# Nanobody substitutions at an arginine-bordered patch of a DUF971 protein

This site on a DUF971 domain-containing protein from Paraburkholderia posed a mixed chemical problem. Nonpolar strand and loop residues lay among flexible arginines, so a binder had to cover a greasy surface while accommodating positive charge around it. All structures and changes in binding described here were computed, and none was measured.

Target sequence: MNTPLEVRNAPDALSLVWPSGETQRFAHADLRRACPCAACRSARLGGNTLEIAEAIRVREIAPMGYGVQLVFSDGHDRGIFPWRWFEQFDARR

Starting nanobody (VHH) sequence: QVQLQESGGGLVQAGGSLRLSCAASGNIDDDYPTGWYRQAPGKEREFVAAILWEDYTYYADSVKGRFTISRDNAKNTVYLQMNSLKPEDTAVYYCASDFHEYWGQGTQVTVSS

Modelled complex:
């Protein structure tokens, strides 16, 4: 399982540094819109657009061993983002 | 409120198999994330396996190919099938509902050589 060397929570973005030296950067609002939890996935599949404030922030990062739980400033705490999710994010776009 | 109860631990010879169960009771949704973690004496707790929404599964490298996590939503139970057990698998195994809000009490697994 590929695990990042560093996860940094900056005011405007979450950054991951991988063992390869590759760096990823995610705006907090983009993470919130892409949250893979069951409720958020269901809303997107149903065609519902989530109204997410651009000022939203990742408030807490909790390690899960296979990824991180992200807790957002809007109170949303149901998102678990596996390391594989981050590795594969661009492949889904 | 959710309670988790592990079962299925015990003493087994190296190369043997055990199946752990994590039964959830209380007000819990189907398909919630559940993880197995283990702690050997003098070591930090480590991740073993997890099952997420839509039954996506993740494994620590040390157990991949030997352990299988699965879920029976009708019984609100998550299983860990442990095959080809090694002495280094000896630990207390804990299940947790993900978001770390609920943890079981743990079940001892001892693998003798």
């Amino acid at each position: 399982m590929n695990t990042p060397l560093e996860v940094r929570n900056a005011p405007d973005a979450l950054s991951l540094v991988w063992p390869s030296g590759e760096t990823q950067r995610f705006a907090h609002a983009d993470l919130r819109r892409a949250c893979p939890c069951a409720a958020c996935r269901s809303a997107r599949l149903g065609g519902n657009t989530l109204e997410i404030a651009e000022a939203i922030r990742v408030r807490e990062i909790a390690p899960m061993g296979y990824g991180v739980q992200l807790v957002f400033s809007d109170g949303h705490d149901r998102g678990i983002f596996p390391w594989r999710w981050f590795e594969q994010f661009d492949a889904r776009r | 409120q959710v309670q988790l109860q592990e079962s299925g631990g015990g003493l087994v010879q190296a190369g043997g198999s055990l199946r752990l169960s994590c039964a959830a009771s209380g007000n819990i949704d189907d398909d919630y994330p559940t993880g197995w973690y283990r702690q050997a004496p003098g070591k930090e707790r480590e991740f073993v396996a997890a099952i997420l929404w839509e039954d996506y599964t993740y494994y620590a490298d040390s157990v991949k190919g030997r352990f299988t996590i699965s879920r029976d939503n009708a019984k609100n139970t998550v299983y860990l099938q442990m095959n080809s057990l090694k002495p280094e698998d000896t630990a207390v195994y804990y299940c947790a509902s993900d978001f770390h809000e609920y943890w079981g009490q743990g079940t001892q697994v001892t693998v003798s050589s």

Residues are numbered sequentially along each chain, not by an antibody convention. Initially, the binder's framework met the target's Met1 and its loop from Met64 to Tyr66. CDR1 touched target Ile80, CDR2 spanned Pro36 to Arg84, and CDR3 reached Met64, Gln69, Arg78 and Ile80. Each candidate was made from, and compared with, the working design, the best obtained up to that point.

## The CDR2 and CDR3 contacts around Ile80

The first candidate changed Leu52 to Ile in CDR2 and His100 to Tyr in CDR3. In silico, its affinity declined sharply. Leu52 had rested against target Tyr66 and Ile80, and His100 against Met64. The variant could not be placed reliably on the target, so its contacts offered no explanation.

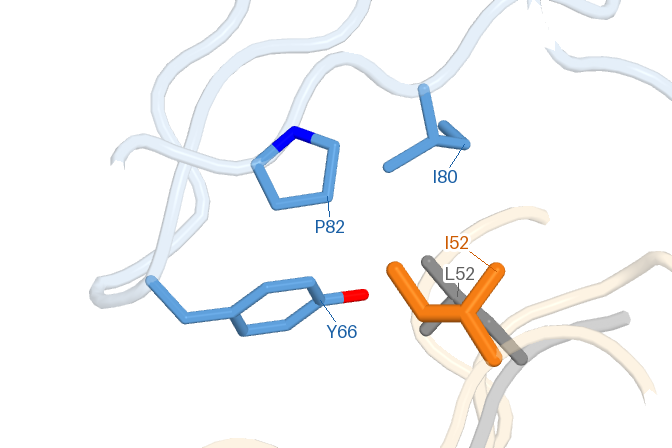
Leu52 to Ile beside target Tyr66, Ile80 and Pro82, with the old side chain gray, the new one orange and target residues blue. Each close-up shows one of several predicted models, with close polar atoms joined by dashes; the text follows the consensus of the predictions, so the two can differ.

With Trp53 to Tyr and Tyr56 to Glu in CDR2, and Phe99 to Leu and Glu101 to Arg in CDR3, predicted binding rose. Tyr53 kept the contacts with target Pro36 and Cys37 and added hydrogen bonds to the Arg78 and Ile80 backbone. Glu56 formed a salt bridge with target Arg84, where tyrosine had made no lasting contact. Leu99 preserved the contacts with Gln69, Arg78 and Ile80. The new polar bonds may have outweighed placing Arg101 near the like charge of target Arg78. This became the working design.

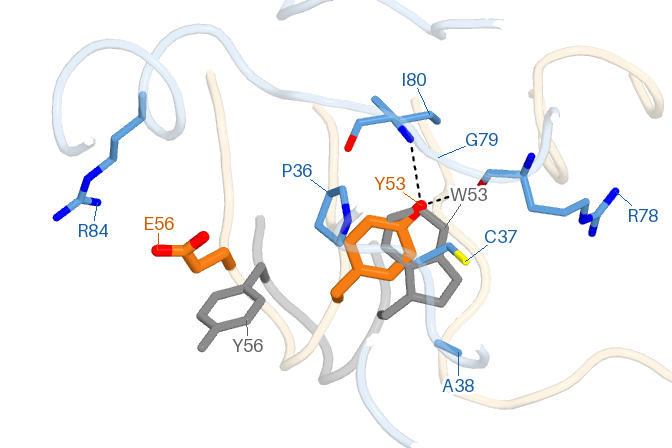
Trp53 to Tyr and Tyr56 to Glu, with target Pro36, Cys37, Arg78, Ile80 and Arg84.

Changing Tyr32 to Lys in CDR1, along with Leu99 to Glu, His100 to Ser and Arg101 to Ala, seemed to diminish predicted affinity. Lys32 replaced a hydrogen bond to target Arg78 with a like charge. Glu99 and Ser100 lost their predecessors' contacts, which plausibly cost more than was gained by removing Arg101 and by a new salt bridge from binder Asp31 to target Arg41.

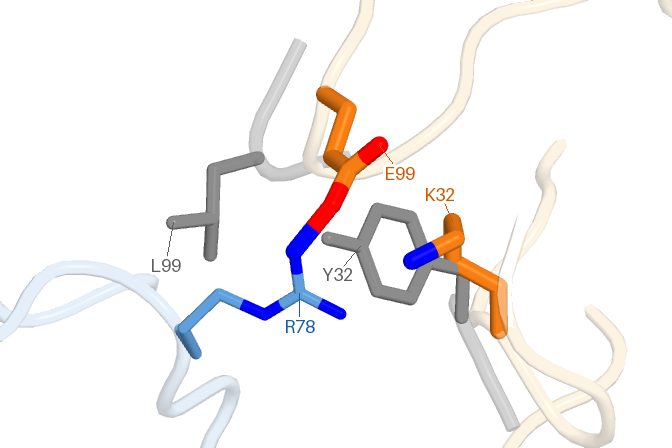
Leu99 to Glu and Tyr32 to Lys with target Arg78, the old binder superimposed on the new pose.

The mutant carrying Ala50 to Gly in CDR2, Tyr53 to Ala and Leu99 to Arg was expected to bind less avidly than the working design. Gly50 only grazed target Tyr66, which alanine had rested against, and Ala53 lost the tyrosine's contacts. Arg99 kept leucine's partners but brought positive charge up to target Arg78, a possible penalty.

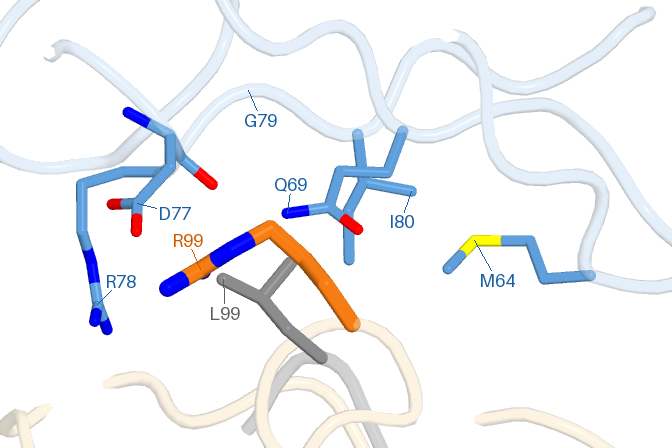
Leu99 to Arg among target Gln69, Arg78 and Ile80.

Another candidate combined Ala50 to Ile, Leu52 to Phe, Tyr53 to Ser and Leu99 to Met. Its computed affinity declined. Ile50 still met target Tyr66, Phe52 added Ile80, and Met99 extended to Met64 and Asp77. However, Ser53 disengaged, and binder Glu54 lost its salt bridge to target Arg41. Broader nonpolar contact did not by itself secure a gain.

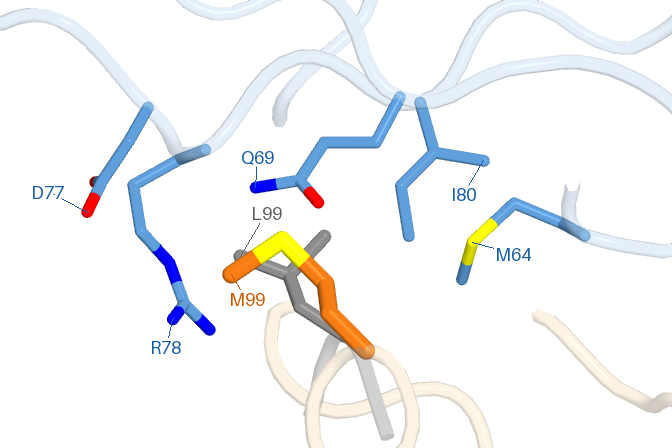
Leu99 to Met with target Met64, Gln69, Asp77, Arg78 and Ile80.

With Pro33 to Leu in CDR1 and Tyr53 to Asp in place, modelled binding fell. Leu33 touched target Ile80, as proline had. Asp53 exchanged the ring contacts and backbone hydrogen bonds for a salt bridge to target Arg41. Either that exchange or the loss of proline's rigidity could have been responsible.

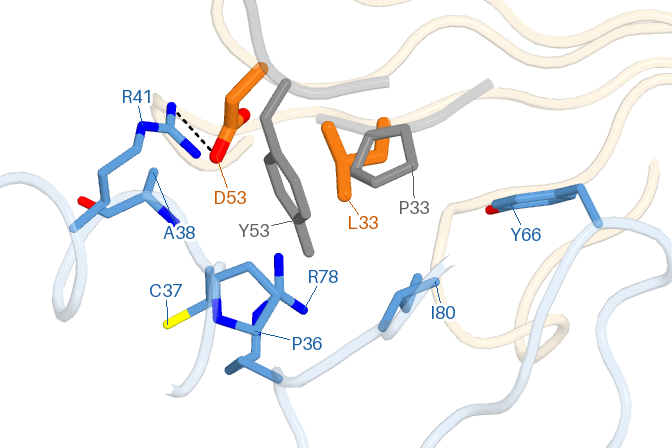
Tyr53 to Asp and Pro33 to Leu, with target Pro36, Cys37, Arg41 and Ile80.

## CDR3 and the Met64 and Arg78 loops

Leu99 to Asn with His100 to Leu appeared to leave predicted affinity intact, and the working design was retained. Asn99 gave up target Arg78 but hydrogen bonded to the Asp77 backbone, while Leu100 took over the contact with Met64. Salt bridges from binder Asp29 to Arg78 and from binder Arg101 to Asp77 brought no net benefit.

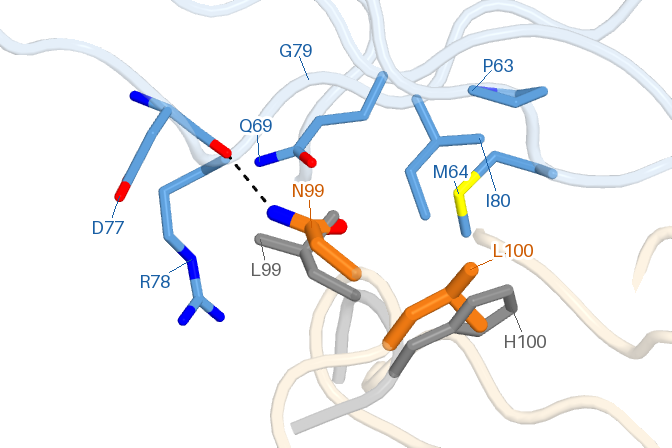
Leu99 to Asn and His100 to Leu, with target Met64, Gln69, Asp77 and Arg78.

A mutant with Thr34 to Val in CDR1, Tyr53 to Trp, Leu99 to Asn and His100 to Gly was predicted to bind about as well as the working design. Position 34 stayed out of the interface. Trp53 lacked the backbone hydrogen bonds but spread onto target Ala38 and Arg41. That may have offset a thinner CDR3 contact, in which Asn99 held only a backbone-mediated hydrogen bond to target Gln69 and Gly100 left Met64.

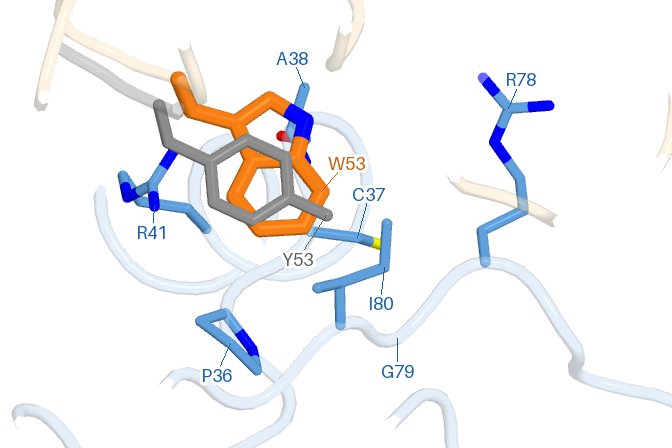
Tyr53 to Trp with target Pro36, Cys37, Ala38, Arg41 and Ile80.

## The borders at Arg84, Ala38 and Arg41

Tyr32 to Lys was then paired with Tyr58 to Glu in CDR2. In silico, affinity was on par with the working design. Tyr58 had lain against target Tyr66, Pro82 and Arg84, whereas Glu58 kept Tyr66 and formed a salt bridge with Arg84. Lys32 again sat near target Arg78, so that like charge was tolerable, at least in this pairing.

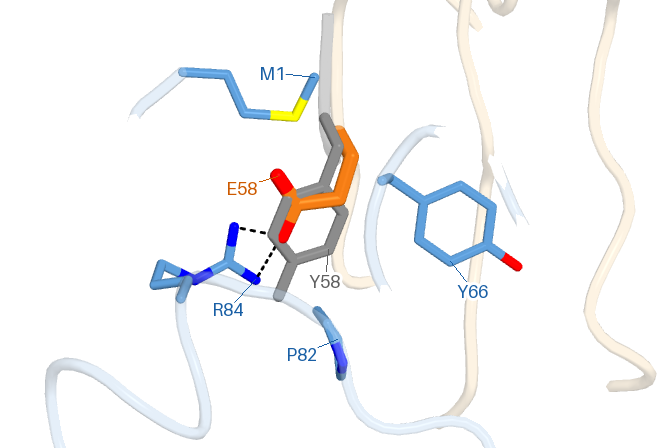
Tyr58 to Glu with target Tyr66, Pro82 and Arg84.

With Asp31 to Ile and Pro33 to Val in CDR1, plus Tyr53 to Leu and Arg101 to Asn, predicted binding fell steeply. Ile31 lost target Ala38, Val33 moved from Ile80 to Tyr66, Leu53 touched only Ala38, and Asn101 made no lasting contact. Binder Tyr32 took up Pro36, Cys37 and Ile80, while Leu52 left Tyr66 and Pro82, suggesting that the loops had settled into a less favorable arrangement.

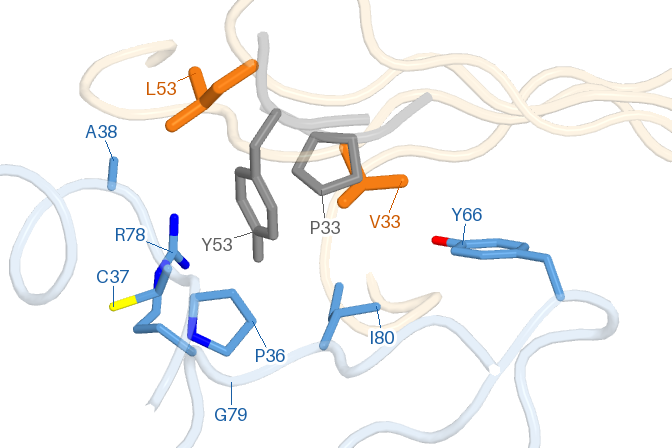
Tyr53 to Leu and Pro33 to Val, with target Pro36, Ala38, Tyr66 and Ile80.

Tyr53 to Trp, Glu54 to Asp, Glu56 to Tyr and Leu99 to Phe together seemed to diminish modelled affinity greatly. Trp53 now met target Pro36 and Pro82 without the backbone hydrogen bonds. Asp54 paired with Arg84 instead of Arg41, and Tyr56 merely leaned on Arg84. Phe99 kept leucine's partners and added Asp77. Since Trp53 had been tolerated earlier, the shift of CDR2 as a whole was a likelier cause than that ring alone.

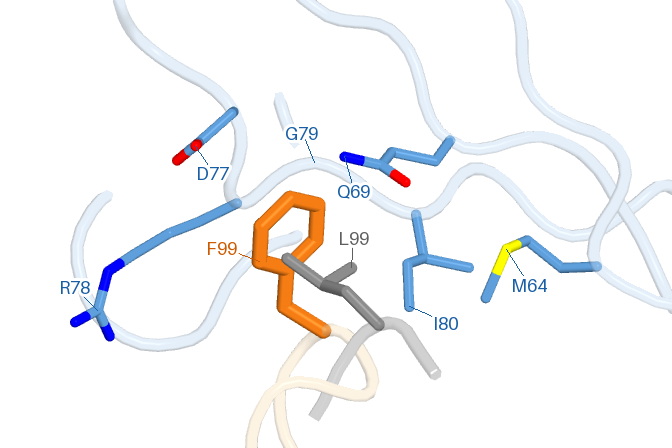
Leu99 to Phe with target Gln69, Asp77, Arg78 and Ile80.

The Leu52 to Thr and Glu54 to Gln mutant was expected to bind much as the working design did. Thr52 lost target Tyr66 and Pro82, and Gln54 held Arg41 through a hydrogen bond in place of the salt bridge. Neither original interaction appeared essential, although a new salt bridge from binder Asp29 to target Arg78 may have compensated.

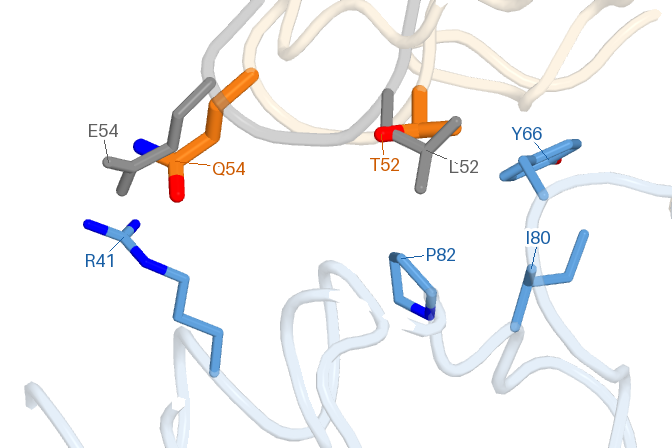
Leu52 to Thr and Glu54 to Gln, with target Arg41, Tyr66 and Pro82.

## The surface from Gln69 to Pro82

Asp98 to Gly and Leu99 to Ser shortened adjacent CDR3 side chains. Computed affinity matched the working design's. Gly98 lost a salt bridge to target Arg78, and Ser99 touched only Gln69. Binder Asp29 paired with Arg78 instead, perhaps standing in for the missing acid.

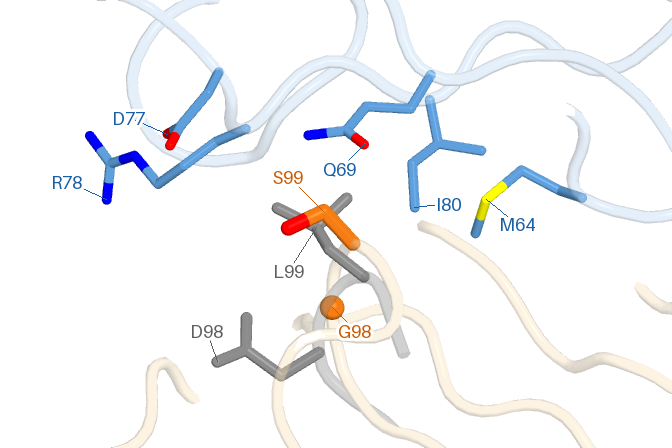
Leu99 to Ser and Asp98 to Gly, with target Gln69, Arg78 and Ile80.

With Asp98 to Ser and Leu99 to Asn, predicted binding stayed level. Ser98 only brushed target Ile80, while Asn99 met Gln69 and hydrogen bonded to the Asp77 backbone. Binder Asp29 again replaced Asp98 as the partner of Arg78, suggesting that either loop could supply the charge.

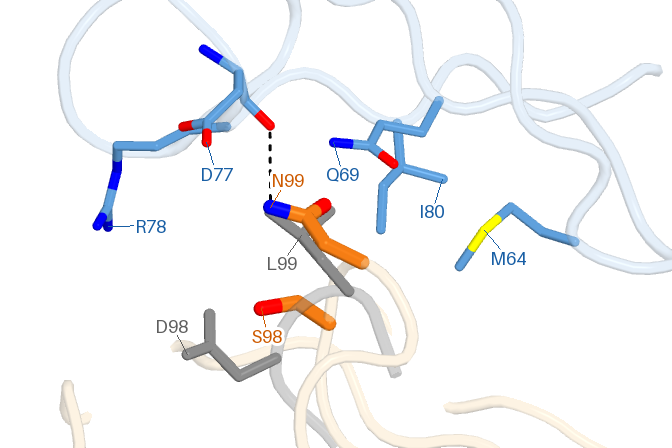
Leu99 to Asn and Asp98 to Ser, with target Gln69, Asp77 and Arg78.

Tyr53 to Gly with Leu99 to His seemed to enhance predicted affinity. His99 kept leucine's contacts with target Gln69, Arg78 and Ile80 and added hydrogen bonds to the Arg78 backbone and side chain. Gly53 lost all the tyrosine's contacts, and binder Glu54 left target Arg41. Histidine's combination of a flat ring and polar nitrogens plausibly outweighed these losses, though glycine may also have relaxed CDR2. This became the working design.

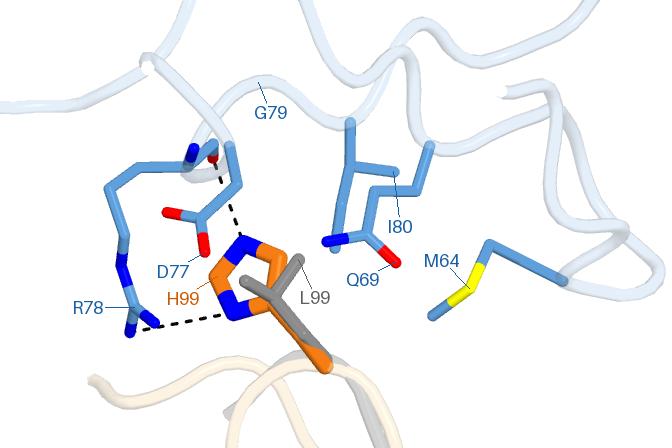
Leu99 to His with target Gln69, Arg78 and Ile80.

The mutant with Tyr32 to Ser in CDR1, and Leu52 to Trp and Tyr59 to Phe in CDR2, was predicted to bind more avidly. Leu52 had by then touched only target Tyr66, whereas Trp52 lay across Ile80 and Pro82, a nonpolar surface suited to a broad ring. Ser32 made only glancing contact, in place of a disengaged tyrosine. Phe59 formed a backbone-to-backbone hydrogen bond with target Met1, which Tyr59 had only grazed. Binder Asp31 gained Cys37 and the Ala38 backbone, and Asp29 replaced Asp98 at Arg78. The contributions could not be separated, and all three substitutions were kept.

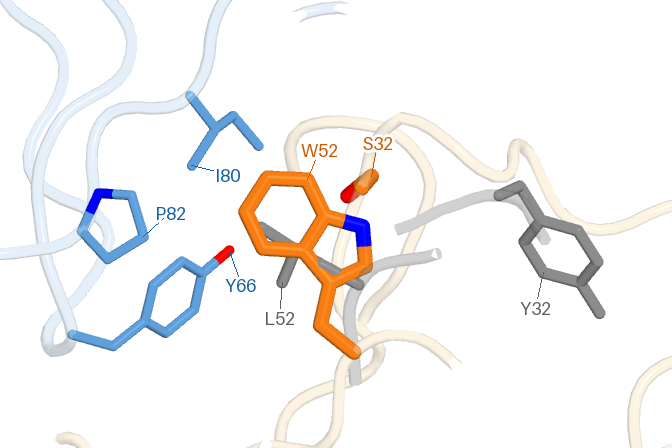
Leu52 to Trp and Tyr32 to Ser, with target Tyr66, Ile80 and Pro82.

## The whole interface

This last candidate was the best overall, with a confidently modelled interface and far stronger predicted binding than the starting nanobody. It differed from the start by Ser32, Trp52, Gly53, Glu56, Phe59, His99 and Arg101.

Final sequence: QVQLQESGGGLVQAGGSLRLSCAASGNIDDDSPTGWYRQAPGKEREFVAAIWGEDETYFADSVKGRFTISRDNAKNTVYLQMNSLKPEDTAVYYCASDHHRYWGQGTQVTVSS

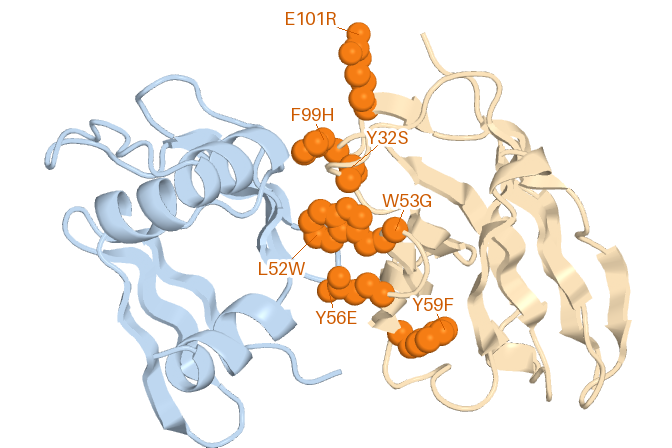
The final complex, with the target pale blue, the binder pale orange and side chains that differ from the start as orange spheres.

The predictions favored nonpolar cover over target Tyr66, Ile80 and Pro82, supplied by binder Pro33, Phe47, Ala50, Trp52 and Tyr58. Binder Tyr37 and His100 met Met64, while Phe59 and Asp61 hydrogen bonded to Met1. At position 99 they favored histidine, which could both lie against Gln69 and Ile80 and hydrogen bond to Arg78, although small neutral polar residues were tolerated. Target Arg78 was also paired with acids, finally binder Asp29 and Asp31. Position 53 needed no side chain alongside His99, and salt bridges to Arg41 and Arg84 were not among the final contacts.

The predictions disfavored candidates that put a charge at position 99, replaced Pro33 or Ala50, or paired Ile52 with Tyr100. Because every substitution was tested alongside others, these preferences applied most securely to the combinations tried.